Side-chain swaps in a nanobody against a Polyangiaceae helix-hairpin-helix protein

The starting design was a 113-residue nanobody, modelled against the helices and adjoining loops of a helix-hairpin-helix DNA-binding motif class 1 domain-containing protein from Polyangiaceae.

Target sequence: MLDGGIADAEVPATAVLPDGRVVLNLASAEDLRRLPGIGPTKAAGILALRMKLKRFRKIEDLRRVKGIGRRSLERLRPLCVVDPP

Starting design: DVQLVESGGGLVQPGGSLRLSCAASESISSKWDLAWYRQGPGEQRELVAVIVAGDITVYADSVKGRFTISRDNAKNMVYLLMSNLRPEDTAVYYCNRLGGRPWGQGTQVTVSS

Backbone model:
């Protein structure tokens, strides 16, 4: 599963789906900053956790990121998917 | 399209150091997320270091404390300083924008006595 590029962008999943949801396992920090409440520091924290886990298994993994609590998670839940559908 | 070309790999003894370089064909935007990946023999490519806007850096646990990613936007360069190298660091190293394509040819790092 690949991201970006001219020809490859048309085949591989972009990290943002046509409906606007962000694919957590493909997203860049820039893609993550599209999410409400996610600035540069939180985007870097999400990437750090993804690197530590190798990949997110479930959206609840995001709670391990500093600054993402239960309330933030519930706001993010409809805006993200873990992997491309 | 921005081309990113890796260099600086080589054969090094365990405990040694190398500095990898990545030259961009165009000016590097301060807004880009830039990354180093590696692929060991028979392994999948893995992300090892990222530098994002604001020069915030993130590292895989396997390299934390030993590798340092940096960039010099004036020179259109990204670097990976690798120290205390181990045989497990043997891989082809790739530089790219995070999530970007296509991949370059990479630069081979071999850690062997």
């Amino acid at each position: 599963m690949l991201d970006g590029g001219i020809a490859d962008a048309e085949v591989p999943a972009t990290a943002v789906l046509p409906d606007g949801r962000v694919v957590l396992n493909l997203a860049s920090a820039e893609d993550l900053r599209r999410l409400p409440g996610i600035g540069p520091t939180k985007a870097a924290g999400i990437l750090a956790l993804r690197m530590k886990l190798k990949r997110f298994r479930k959206i609840e993994d995001l709670r391990r990121v500093k600054g993402i609590g239960r309330r933030s998670l519930e706001r993010l839940r409809p805006l993200c998917v873990v992997d491309p559908p | 399209d921005v081309q990113l070309v890796e260099s600086g790999g080589g054969l090094v003894q365990p405990g040694g150091s190398l500095r990898l370089s990545c030259a961009a064909s165009e000016s590097i935007s301060s807004k880009w997320d830039l990354a180093w990946y590696r692929q060991g023999p028979g392994e999948q490519r893995e992300l090892v270091a990222v530098i994002v806007a604001g020069d915030i850096t993130v590292y895989a646990d396997s390299v934390k404390g030993r590798f340092t990613i940096s960039r010099d936007n004036a020179k259109n360069m990204v670097y990976l300083l690798m120290s205390n190298l181990r045989p497990e660091d043997t891989a082809v190293y790739y530089c790219n924008r995070l999530g970007g394509r296509p991949w370059g040819q990479g630069t081979q790092v071999t850690v062997s006595s």

Numbering is sequential along each chain rather than by an antibody scheme, and residues belong to the binder unless labelled as the target's. In CDR1, D33 hydrogen-bonded to the backbone of target A29 and E30. In CDR2, V52 lay against target A29, I56 against target P40, and V58 against target A44, A48 and M51. Framework L47 also met target M51. In CDR3, L98 contacted target S28 and L47, while R101 rested on target P12.

All structures and binding effects were computed, not measured. Each variant was made from, and compared with, the best design at that point, termed the reference.

(1) Y59M+R101I was predicted to be affinity-neutral. CDR2 position 59 only grazed target M51 with either side chain, and I101 gave up the arginine's contact with target P12, which suggested that this contact contributed little. The starting design remained the reference.

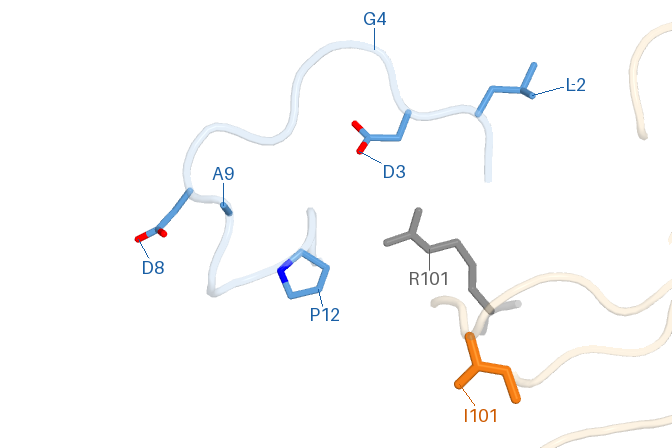
R101I near target D8, A9 and P12, with the old side chain gray, the new one orange and target residues blue. Throughout, dashed lines are the polar contacts of just the one model drawn; the discussion ignores those that don't recur across predictions.

(2) Introduced into the reference, V58M produced a loss in predicted binding. Valine had fitted against target A44, A48 and M51, whereas the variant could not be placed confidently. The longer methionine may have lacked room against this helix.

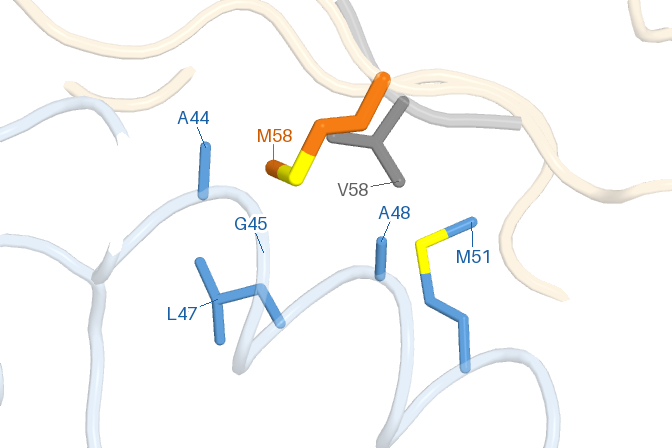
V58M beside target A44, A48 and M51.

(3) The I56L+Y59R variant and the reference were predicted to bind about equally. The pose shifted, and L56 reached target T41 and A44 as well as P40, while R59 still only brushed target M51. The wider contact brought no net benefit, and neither swap was kept.

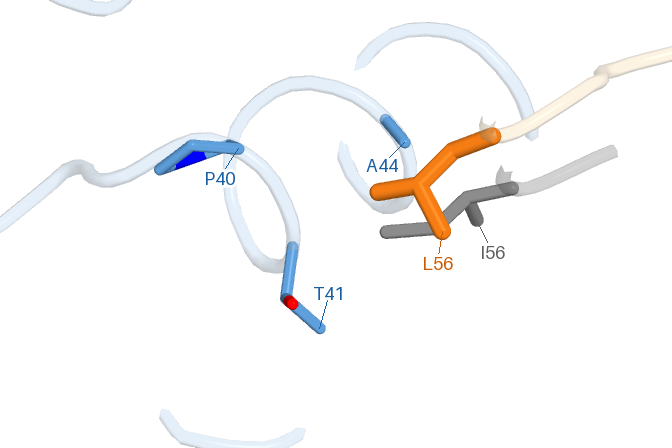
I56L beside target P40, T41 and A44.

(4) The Y59R+R101S variant was expected to bind about as well as the reference, which was retained. R59 stayed marginal, and S101 lost target P12. As the pose shifted, R97 in CDR3 gained a salt bridge to target E30 and L98 left target L47, changes that may have offset each other.

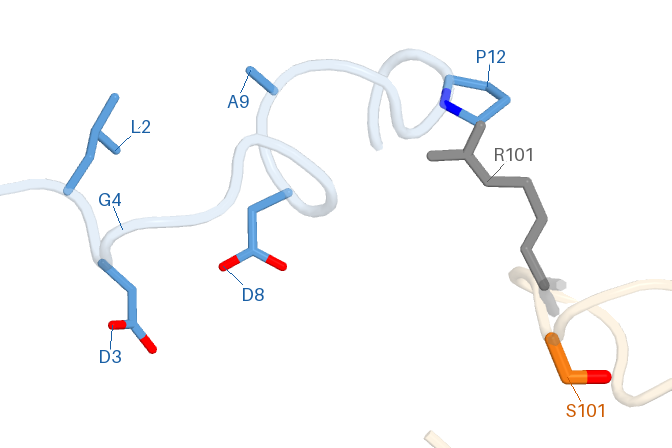
R101S near target D8, A9 and P12.

(5) The modelled affinity of V52D+G100V trailed that of the reference. V52 had contacted target A29, G100 in CDR3 had no stable partner, and the variant lacked a reliable pose. Burying a carboxylate against alanine was a plausible cost, although losing glycine's flexibility could also have mattered.

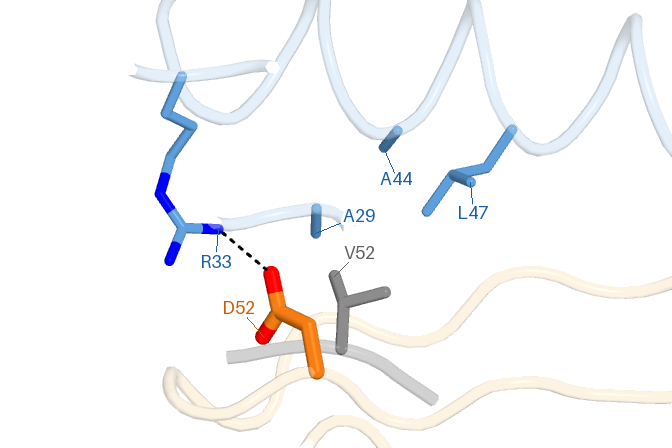
V52D among target A29, R33, A44 and L47.

(6) V50R+Y59K was predicted to reduce affinity. V50 in CDR2 had lightly touched target L47 and M51, and Y59 the latter; the variant's placement was uncertain. Since arginine at 59 had been tolerated, a large charged residue at 50, facing nonpolar side chains, seemed the likelier cause.

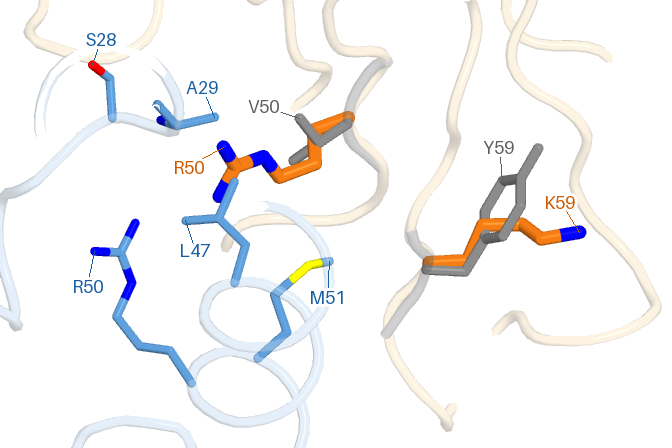
V50R+Y59K laid onto the reference pose, near target L47, R50 and M51.

(7) Introducing V52I+R101Y produced a gain in predicted binding. I52 kept target A29 and, with one more carbon, also reached target A44, while Y101 took over the contact with target P12. Fuller nonpolar packing at either site could have explained the gain. Both swaps entered the new reference.

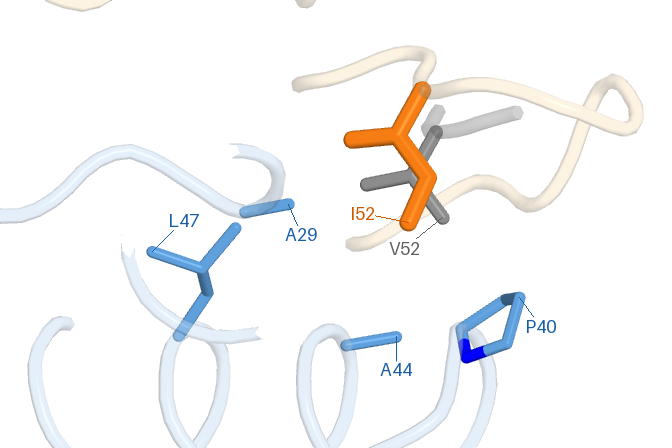
V52I among target A29, P40, A44 and L47.

(8) Against this reference, the D33S variant was predicted to bind far more weakly. D33 had lain against target S28 and A29 and hydrogen-bonded to the latter's backbone; with serine, no dependable pose emerged. In this background, the carboxylate seemed to provide an anchor that nothing else replaced.

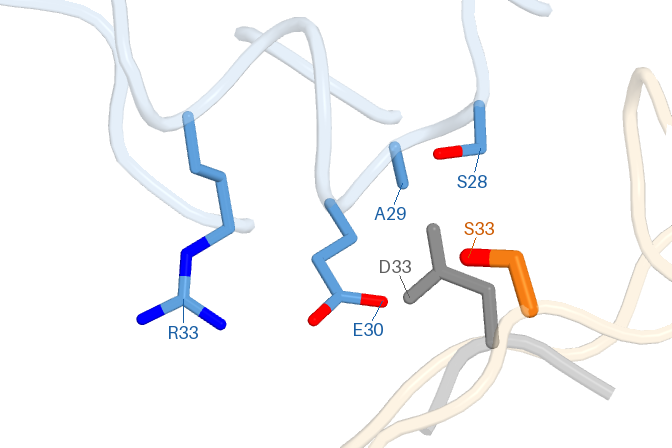
D33S beside target S28, A29, E30 and R33.

(9) The Y101E variant bound about as well as the reference in the model and was not adopted. Tyrosine's contact with target P12 gave way to a glancing touch on target V11, again suggesting a permissive position.

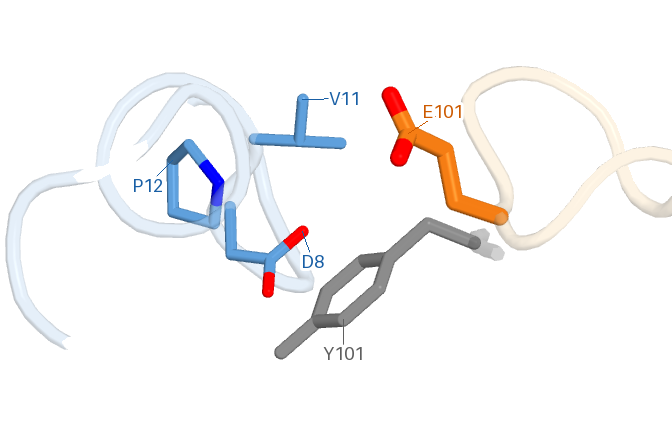
Y101E near target D8, V11 and P12.

(10) The computed affinity of V50M+Y101V fell below that of the reference. M50 pressed against target L47 and M51, where valine had only skimmed the latter, while V101 exchanged firm contact with target P12 for faint contact with target E10 and P12. Given the tolerance seen at 101, crowding at 50 was possible, but the contacts did not clearly explain the loss.

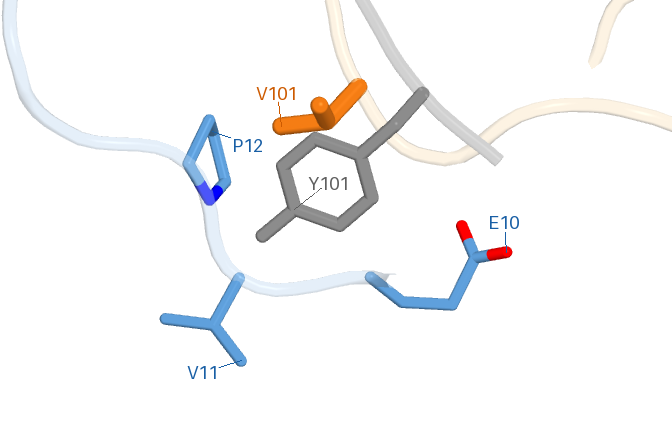
Y101V near target E10, V11 and P12.

(11) A53V was predicted to enhance affinity greatly. In CDR2, alanine had scarcely reached target R33, whereas valine nestled against both target R33 and P40. Its branched side chain probably filled space between the arginine's aliphatic stem and the proline ring. This variant became the reference.

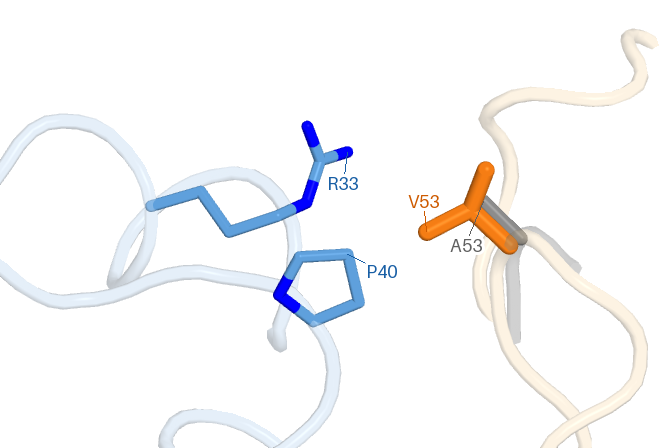
A53V beside target R33 and P40.

(12) Added to that reference, I56S+Y101I produced a large loss in predicted binding. I56 had covered target P40 and Y101 target P12, but the variant had no trustworthy pose. Isoleucine at 101 had been tolerated earlier, so removing nonpolar bulk at 56 was the more likely explanation.

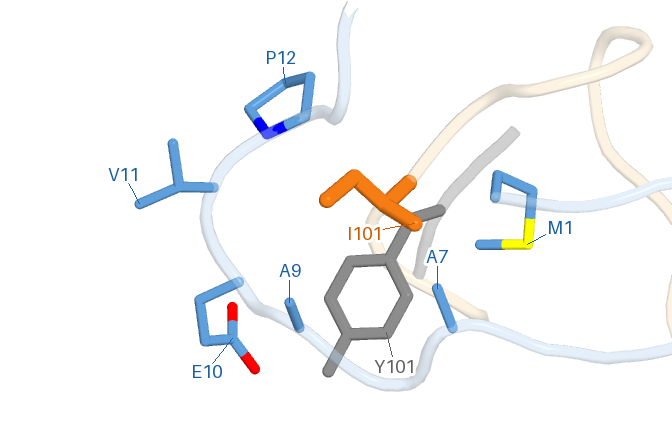
Y101I near target E10, V11 and P12.

(13) Relative to the reference, the D33W+V53Q variant was expected to bind far more weakly. D33 had hydrogen-bonded to target S28 and the backbone of target A29 and E30, and V53 had met target R33 and P40. The variant could not be positioned with confidence; bulky tryptophan at the polar site, polar glutamine at the packing site, or both may have been responsible.

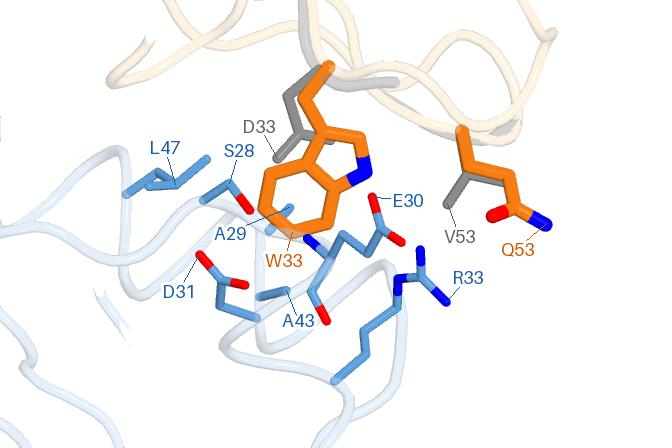
D33W+V53Q laid onto the reference pose, near target S28, A29, E30 and R33.

(14) The D33S+L98E variant was predicted to bind the target better. S33 replaced the aspartate's network with packing and a backbone hydrogen bond to target E30. E98 kept target S28 and lost target L47, which V58 picked up, but hydrogen-bonded to the backbone of target A29 and formed a salt bridge with target R50. Because D33S alone had been very costly in an earlier reference, the new carboxylate plausibly took over the anchoring role. Both swaps were carried forward.

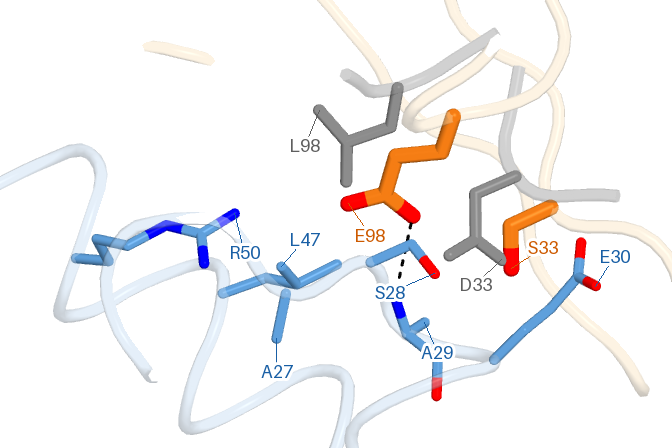
D33S+L98E among target S28, A29, E30, L47 and R50.

(15) The predicted affinity of S33D+Y101R trailed that of the new reference. D33 hydrogen-bonded to the backbone of target E30 and formed a salt bridge with target R33. However, R101 only grazed target P12, where tyrosine had spanned target E10, V11 and P12, and framework D61 lost its salt bridge to target K52. These losses, or repulsion between D33 and E98, may have outweighed the new ion pair.

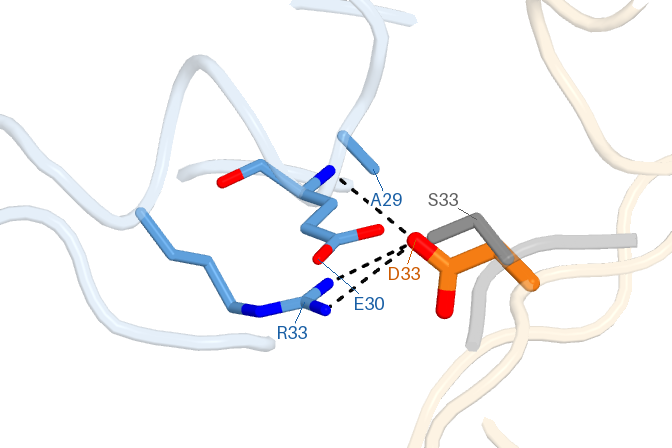
S33D beside target A29, E30 and R33.

(16) V58M+R97Y was predicted to reduce affinity sharply. V58 had fitted against target A44, L47 and A48, and R97 had formed a salt bridge with target E30, which tyrosine could not reproduce. No convincing pose was found. V58M had already been unfavorable alone, so the share due to R97Y remained unresolved.

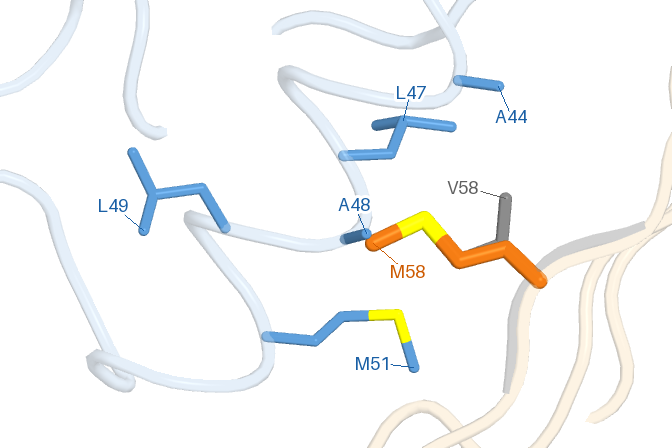
V58M laid onto the reference pose, near target A44, L47, A48 and M51.

The best design overall was variant 14, which carried D33S+V52I+A53V+L98E+R101Y. It had a confidently modelled interface and was predicted to bind far better than the starting design.

Final design: DVQLVESGGGLVQPGGSLRLSCAASESISSKWSLAWYRQGPGEQRELVAVIIVGDITVYADSVKGRFTISRDNAKNMVYLLMSNLRPEDTAVYYCNREGGYPWGQGTQVTVSS

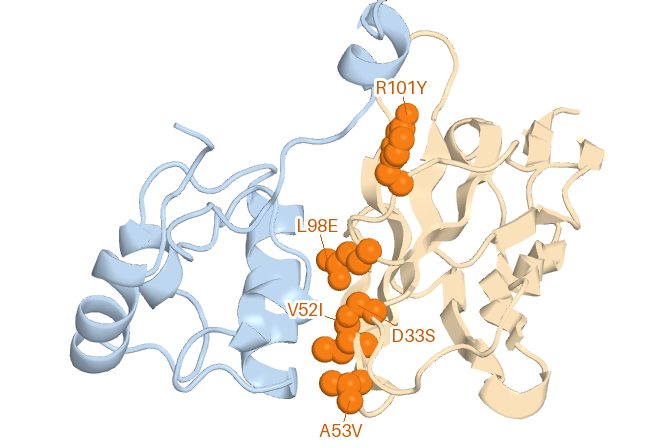
The final complex, with the target pale blue, the binder pale orange and side chains differing from the start as orange spheres.

Taken together, the predictions favored a compact, branched aliphatic surface on CDR2: V50 against target L47, I52 against target A29, P40 and A44, V53 against target R33 and P40, I56 on target P40, and V58 along target A44, L47 and A48. Valine at 53 was the only gain isolated by a single swap. Beside this patch, they favored a carboxylate at the backbone of target A29, best supplied by E98, which also paired with target R50, in combination with a small serine at 33. Salt bridges from R97 to target E30 and from D61 to target K52, with binder L47 on target M51, rounded out the interface. Y101 covered target E10 to P12, although positions 101 and 59 tolerated several chemistries. The predictions disfavored methionine at 58 and removal of D33 without a replacement carboxylate. On the weaker evidence of paired swaps, they also disfavored long side chains at 50, polar or charged ones at 52, 53 and 56, tryptophan at 33, and tyrosine at 97.